How do you hold on to a protein surface that is both greasy and positively charged? The target here, a GatB/YqeY domain-containing protein from Erysipelotrichaceae, offered a mostly helical site where methionine, leucine and isoleucine sat among lysines and an arginine. A binder had to cover the hydrocarbon while accommodating the charges beside it.

The target sequence: MSFLDTLRKDKMEALKNKDTVKNGVCSLLISAIALKEKEGHAELSDDEAMSYVQKELKQTKEALSLTPADRMDLIEETKRKIEILEAYLPKQMSADELRAAILEILEEKQLERSNKSKGILIKETLARYPGKTDGKAVNQALAQLLK

The starting design, a 65-residue minibinder: QESEDEYEELLEALIKDHKEKFKKILRKRTRRNRREIRIAFIEFLEEAAKMFALLIEEFLEARKQ

The predicted pose of the binder on its target:
């Protein structure tokens, strides 16, 4: 069963439970992923689909940080969206795990441990660990390695 | 163990959800070019078909049990 099928089943359960917040999250993800599958004429892998969940999570966390502190209704709703999105993601990689992964990529591709390799390392790490990390975390781990 | 009443309620919720999506596409039609609106309607119809097919499959599976 594809991740998109999982989202559709979760949307059905959200409708049954009258969970409007979860229905909205599921609907947004379904729309984004289904559009990508249509454009590519192929079903997305679970790893590719997880990247859309991670993107939505990032945007939702940004929205939370911009929400006025006196709007508790919006704060609570946005926190609920974050919880729903996080439940779809695998366990996040630690800074130590990221540094080890980057060092493995450096060795495999015989890249210099320098800023010249930064773009390749970021792209390759994100491609290998979809949904388990994000660009901010990879950049932070990389900055420590390239000192 | 699902009753026919639960299925009717879920069917009504799914219809309502898609009605709201359809209304959003109609509002977009007054502000967007025709190509974008046609694509949006096609995408709407395809997803609606998948969701209603899922409901039918769940109904048929429940009847086997």
């Amino acid at each position: 069963m594809s991740f998109l099928d999982t989202l559709r089943k979760d949307k059905m359960e959200a409708l049954k439970n009258k969970d409007t917040v979860k229905n909205g999250v599921c609907s947004l993800l379904i729309s984004a992923i289904a559009l990508k599958e249509k454009e590519g004429h192929a079903e997305l892998s679970d790893d590719e689909a997880m990247s859309y969940v991670q993107k939505e999570l990032k945007q939702t966390k940004e929205a939370l940080s911009l929400t006025p502190a006196d709007r508790m209704d919006l704060i609570e709703e946005t926190k609920r969206k974050i919880e729903i999105l996080e439940a779809y993601l695998p366990k996040q990689m630690s800074a130590d795990e990221l540094r080890a992964a980057i060092l493995e990529i450096l060795e495999e591709k015989q890249l210099e441990r320098s800023n010249k390799s930064k773009g390749i390392l970021i792209k390759e790490t994100l491609a290998r660990y979809p949904g388990k990390t994000d660009g901010k975390a990879v950049n932070q781990a990389l900055a420590q390695l390239l000192k | 163990q699902e009753s026919e009443d639960e299925y009717e309620e879920l069917l009504e919720a799914l219809i309502k959800d898609h009605k709201e999506k359809f209304k959003k596409i109609l509002r977009k039609r007054t502000r967007r070019n025709r190509r974008e609106i046609r694509i949006a309607f096609i995408e709407f119809l395809e997803e609606a078909a998948k969701m209603f097919a899922l409901l039918i499959e769940e109904f048929l599976e429940a009847r086997k049990q």

Every structure and binding outcome here came from a computer model, with nothing measured at the bench. Each mutant was built from the best design so far, the parent, and compared with it.

The first mutant combined two swaps, A13E and M51D. Ala13, on the binder's first helix, only grazed the target's Leu15, while Met51, on the second, lay against the target's Arg8, Lys11 and Met12. Predicted binding came out far below the parent's. The model found no convincing way to dock the mutant. Each swap put a charge near hydrophobic surface, and either could have been responsible.

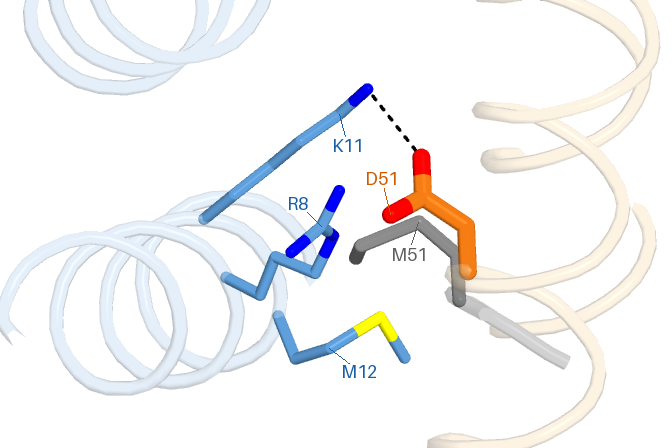
M51D with target Arg8, Lys11 and Met12, with the old side chain in gray, the new one in orange and target residues in blue. Each close-up shows one of several predicted models, with close polar atoms joined by dashes; a bond that most other predictions lack is treated as absent in the text.

Next came L14I with L54A. The binder's Leu14 rested on the target's Met12, and Leu54 spanned target Arg8, Lys9 and Met12. The model suggested that the pair lowered affinity. Ile14 still reached Met12, but Ala54 kept only that residue, and binder Met51 lost touch with it. Binder Glu58 gained contacts with target Lys9 and Met12, while Leu10 left target Lys16. Thinner packing was a plausible cause, though the swaps were not separated.

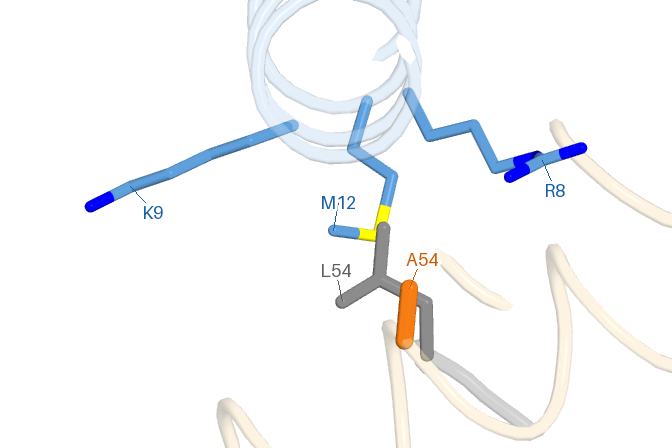
L54A with target Arg8, Lys9 and Met12.

M51D was then tried alone, again replacing the methionine that covered target Arg8, Lys11 and Met12. It made predicted binding much weaker, and no reliable pose emerged, so this swap was damaging enough without A13E. An acid might seem a natural partner for arginine and lysine, but their long stems are hydrocarbon, and a short, charged aspartate probably could not cover them.

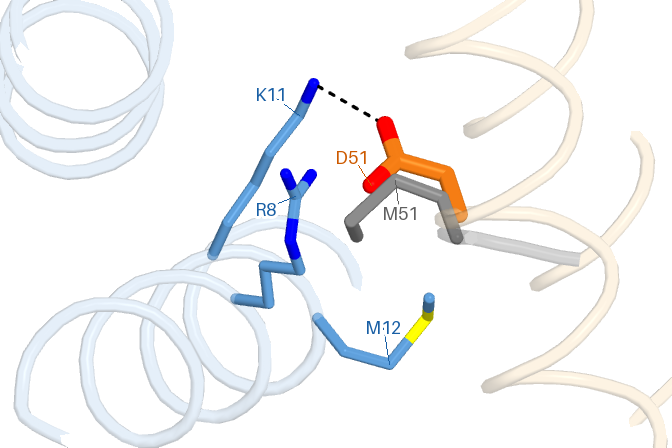
M51D with target Arg8, Lys11 and Met12.

K50P replaced a binder lysine that leaned on the target's Arg8, bringing two positive charges close together. With this swap, binding was expected to decrease. Pro50 still touched Arg8, but binder Glu47 lost its salt bridge to that arginine and gained a hydrogen bond to target Ser31. Proline cannot donate a backbone hydrogen bond, and strain in the helix may have outweighed any relief from repulsion.

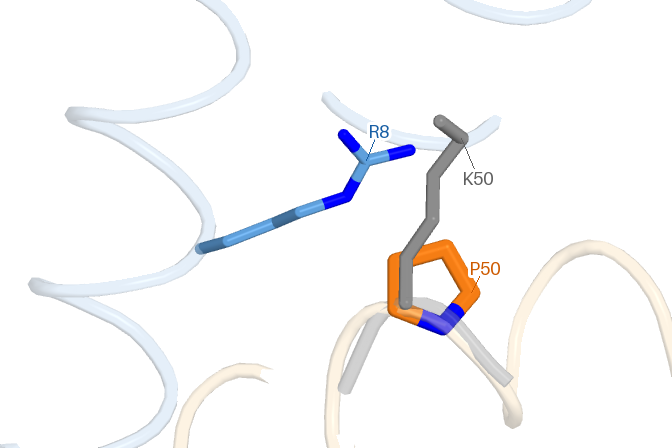
K50P with target Arg8.

Another mutant paired I42M with E47V on the second helix. Ile42 had no regular partner on the target, whereas Glu47 formed the salt bridge with target Arg8 and lay against Ile30. The prediction placed it well beneath the parent, with no dependable complex. Valine has neither the charge nor the reach of glutamate, which made E47V the likelier culprit, although I42M was not cleared.

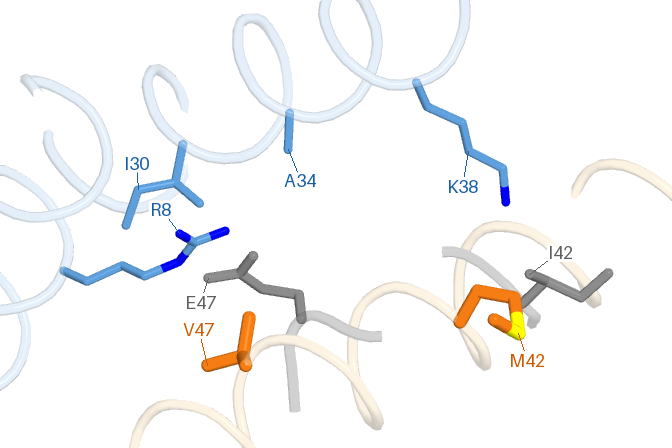
E47V and I42M, laid onto the parent's pose, with target Arg8, Ile30, Ala34 and Lys38.

E47D and K50A then shortened two binder residues that met the target's Arg8, the glutamate that paired with it and the lysine that leaned on it. According to the model, affinity fell sharply, and the binder's placement became uncertain. Keeping an acid at 47 was not enough in this combination. Aspartate may have been too short, or the lysine's packing may have been missed.

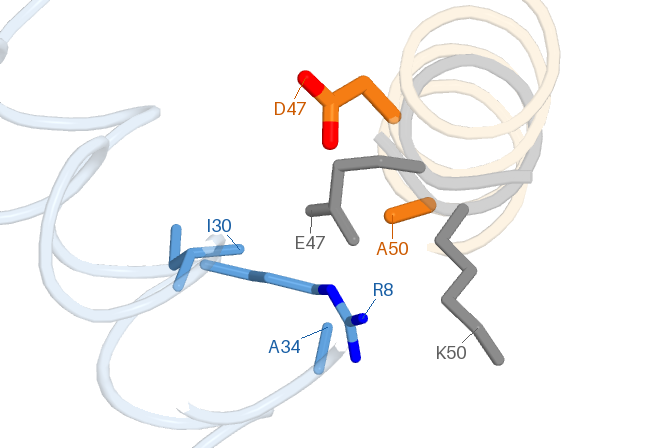
E47D and K50A, laid onto the parent's pose, with target Arg8, Ile30 and Ala34.

M51Y put an aromatic ring in place of the methionine lying on target Arg8, Lys11 and Met12. It weakened predicted binding. Tyr51 touched the same residues, but the surrounding interface shifted. Binder Asp17 lost its hydrogen bond to target Asn23, Glu47 left target Ile30, and Glu43 replaced Glu46 as the partner of target Lys38. Despite new packing elsewhere, the rigid ring apparently fitted less well than flexible methionine.

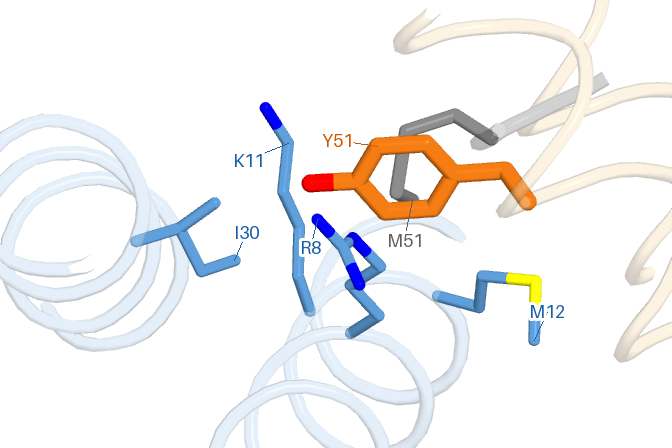
M51Y with target Arg8, Lys11, Met12 and Ile30.

On the first helix, D17M replaced an aspartate that formed a salt bridge with target Lys11, hydrogen-bonded to Asn23 and touched Leu15. Binding was expected to drop steeply as a result. The model could not settle on a pose. Methionine could in principle pack on leucine, so the loss pointed to the aspartate's polar interactions as its main contribution.

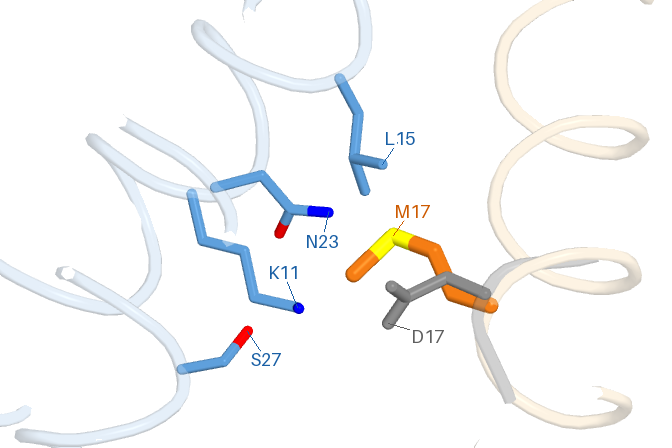
D17M, laid onto the parent's pose, with target Lys11, Leu15, Asn23 and Ser27.

L10K and M51Q came together. Binder Leu10 nestled against target Met12, Leu15 and Lys16, and Met51 met Met12 from the other helix. The computed result put this mutant far behind the parent, without a credible docking. Both swaps brought polar groups to a greasy patch, and the lysine added positive charge near target Lys16, so the blame could not be divided.

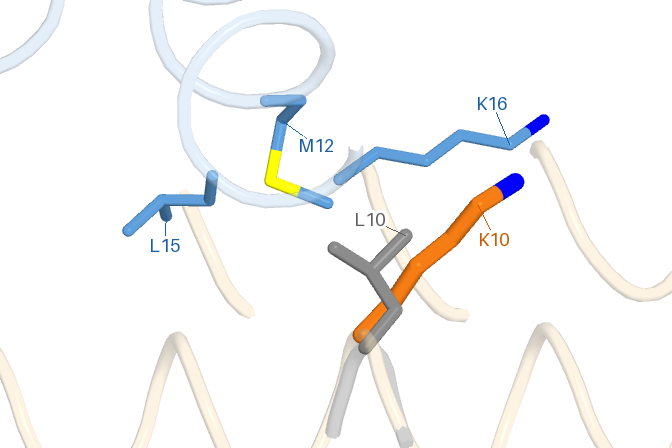
L10K, laid onto the parent's pose, with target Met12, Leu15 and Lys16.

E2K with D17P changed a glutamate that had no lasting target contact and the aspartate that held target Lys11 and Asn23. The model indicated much lower affinity and gave no trustworthy pose. As with D17M, the carboxylate at 17 was gone, and proline may also have bent the helix. Any effect of E2K could not be distinguished.

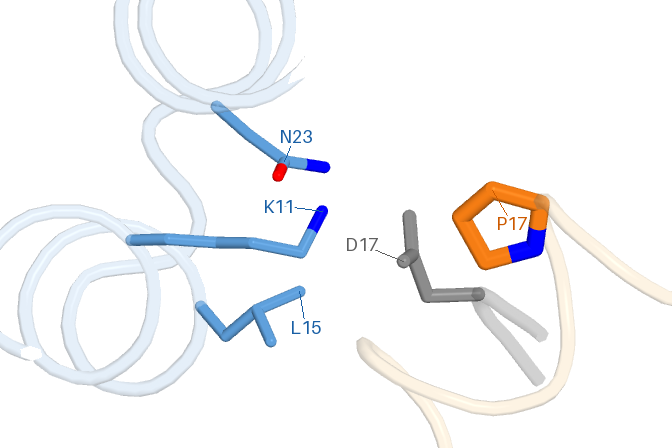
D17P, laid onto the parent's pose, with target Lys11, Leu15 and Asn23.

A40R lengthened a residue on the binder's second helix that made no consistent contact with the target. It strengthened predicted binding, and this mutant became the parent. Arg40 brushed target Leu35, binder Glu43 gained packing on target Ala34, and binder Lys21 no longer sat close to the like charge of target Lys11. The direct contact was light, so a small improvement in the binder's overall seating may have mattered too.

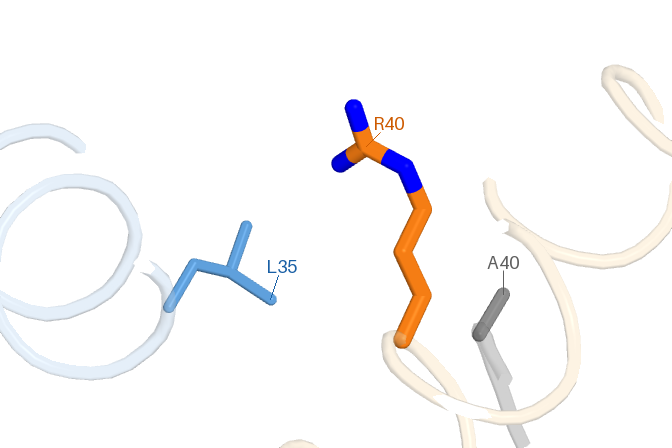
A40R with target Leu35.

On that background, L10E and E47D altered the leucine against target Met12, Leu15 and Lys16 and the glutamate against target Arg8 and Ile30. Binding was expected to fall a long way, and no well-defined complex appeared. Extra negative charge was evidently no guarantee of success on this positive surface. Lost hydrophobic cover at 10, lost reach at 47, or both could explain it.

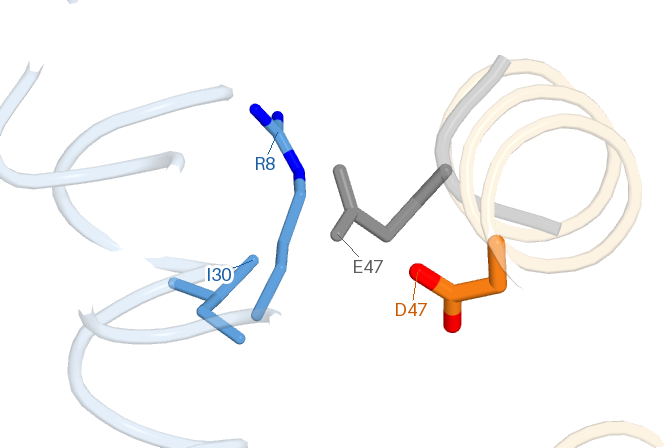
E47D, laid onto the parent's pose, with target Arg8 and Ile30.

I39L was combined with L55Y. Binder Ile39 skimmed target Leu35 and Lys38, and Leu55 sat on target Met12. The prediction ranked this mutant above the parent, so both swaps were carried forward alongside A40R. Leu39 made the same light contacts and also grazed target Glu39, while Tyr55 stayed on Met12. Leucine favors helices more than isoleucine does, and aromatic rings pack well on methionine, but the contacts changed too little to credit either swap.

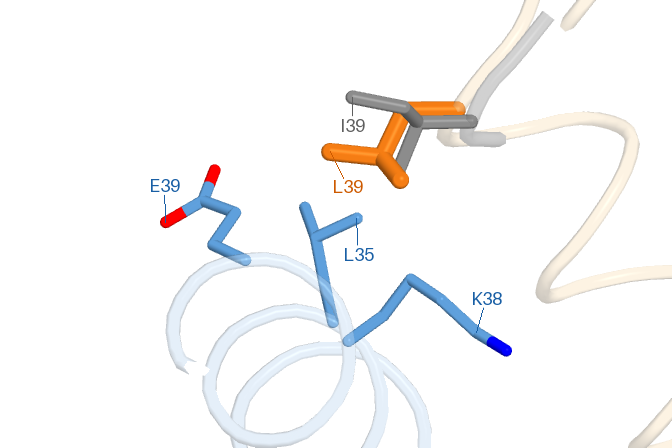
I39L with target Leu35, Lys38 and Glu39.

E46D trimmed one carbon from the binder glutamate that formed a salt bridge with target Lys38. The model suggested a loss of affinity. Asp46 kept the bridge, so the contacts alone did not explain the drop. Poorer geometry or aspartate's weaker preference for helices could have been behind it.

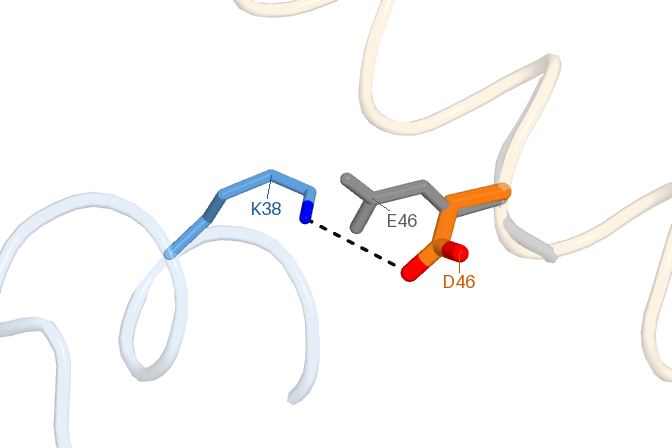
E46D with target Lys38.

L39F and E58D changed opposite ends of the second helix. Leu39 lightly touched target Leu35, Lys38 and Glu39, and Glu58 in this parent formed a salt bridge with target Lys16. Together they made computed binding far weaker, leaving the pose unresolved. The ring may have crowded the target, or the shorter acid may have fallen short of its lysine.

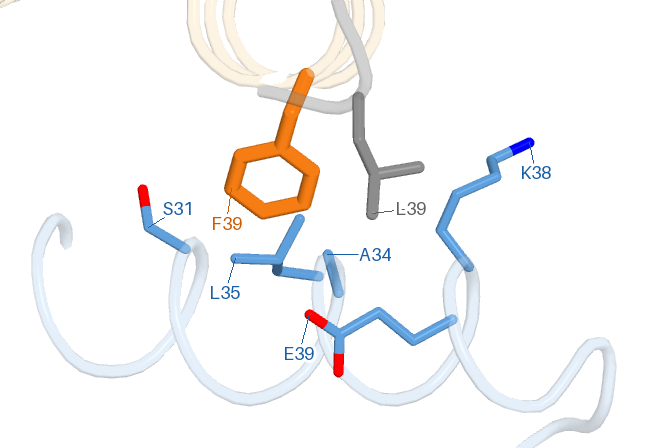
L39F, laid onto the parent's pose, with target Ser31, Ala34, Leu35, Lys38 and Glu39.

E43V replaced a binder glutamate that rested on target Ala34 and Leu35. Binding was expected to stay about level, and the parent was retained. Val43 kept that packing and reached target Lys38, while binder Glu47 traded packing on target Arg8 for packing on Ala34. Position 43 seemed to serve mainly as a surface to pack against, with little need for charge.

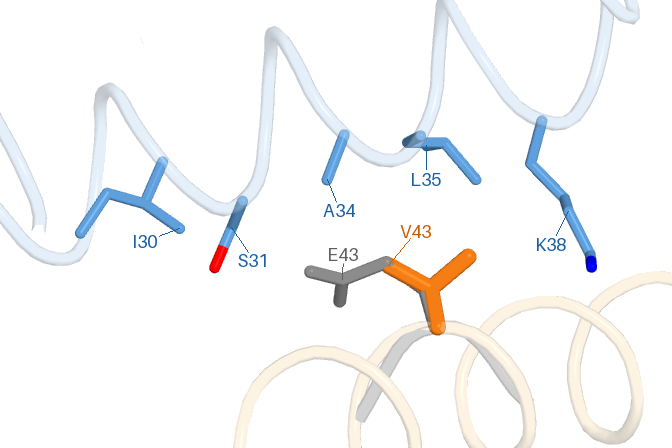
E43V with target Ile30, Ser31, Ala34, Leu35 and Lys38.

E8G and E46D changed a first-helix glutamate with no steady partner and the glutamate paired with target Lys38. The mutant fell below the parent in predicted binding. Gly8 stayed clear of the target, Asp46 kept the salt bridge, and both Asp46 and binder Glu43 gained packing on Lys38. Since E46D alone had also fared worse, it could account for the result without any harm from glycine.

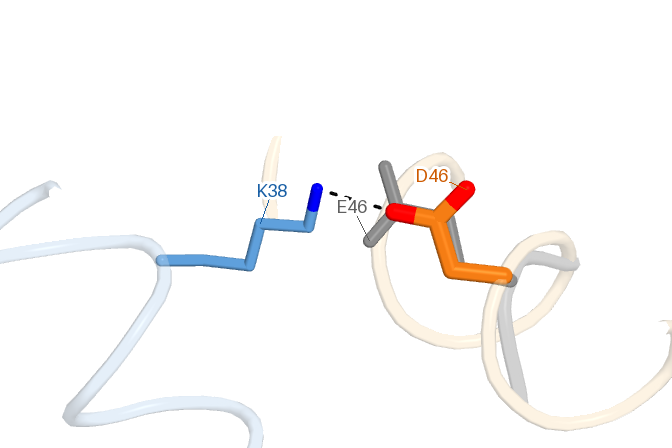
E46D with target Lys38.

R32L replaced an arginine in the binder's connecting loop that had no persistent contact with the target. The model put affinity far lower and could not place the binder with confidence. Interface contacts offered no explanation. The arginine may have helped shape the loop that positions the helices.

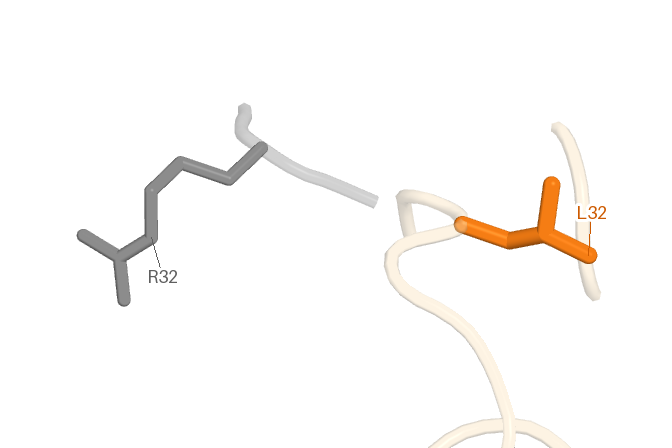
R32L, laid onto the parent's pose, with no target residue near enough to be drawn.

R38K was paired with E46D. The binder's Arg38 had no regular target contact, while Glu46 held the target's Lys38. The pair weakened predicted binding. The new binder lysine found no partner either, and Asp46 again both bridged to and packed on target Lys38. The drop matched the other E46D mutants, suggesting that the shorter acid was the common cause.

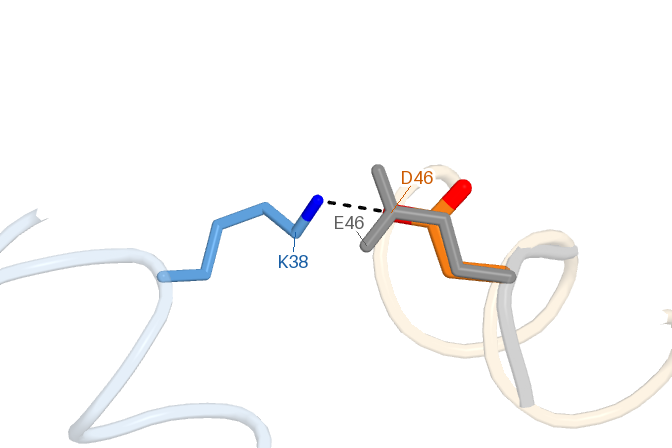
E46D with target Lys38.

The best design overall carried I39L, A40R and L55Y. Its predicted binding was far better than that of the starting design, and the model was confident of its interface, in which binder Arg40 packed on target Leu35 and Ile42 on target Lys38.

The final sequence: QESEDEYEELLEALIKDHKEKFKKILRKRTRRNRREIRLRFIEFLEEAAKMFALYIEEFLEARKQ

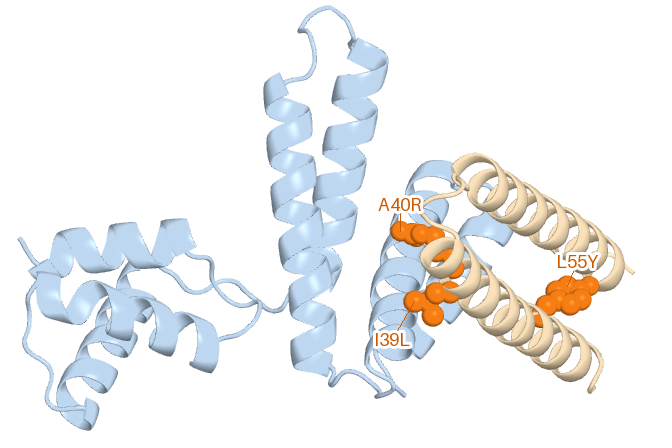
The whole final complex, with the target in pale blue, the binder in pale orange and the side chains that differ from the start as orange spheres.

Taken together, the predictions favored hydrophobic cover around the target's Met12, supplied by binder Leu10, Leu14, Met51, Leu54 and Tyr55. Position 51 gave the clearest lesson, with flexible methionine preferred to tyrosine and strongly preferred to aspartate. Charge at 10 and a small residue at 54 also looked unfavorable, though these were tested only alongside other swaps.

Around that patch, the predictions favored acids matched to the target's positive charges: Asp17 for Lys11 and Asn23, Glu46 for Lys38, Glu47 for Arg8, and Glu58 for Lys16. Glutamate beat aspartate at 46, and paired swaps hinted at the same preference at 47 and 58. Near target Ala34 and Leu35, arginine was better than alanine at binder position 40, while 43 accepted glutamate or valine. The changes to avoid, by these predictions, were polar groups in the greasy center, removal or shortening of the bridging acids, proline within the helices, and leucine in place of the loop's Arg32.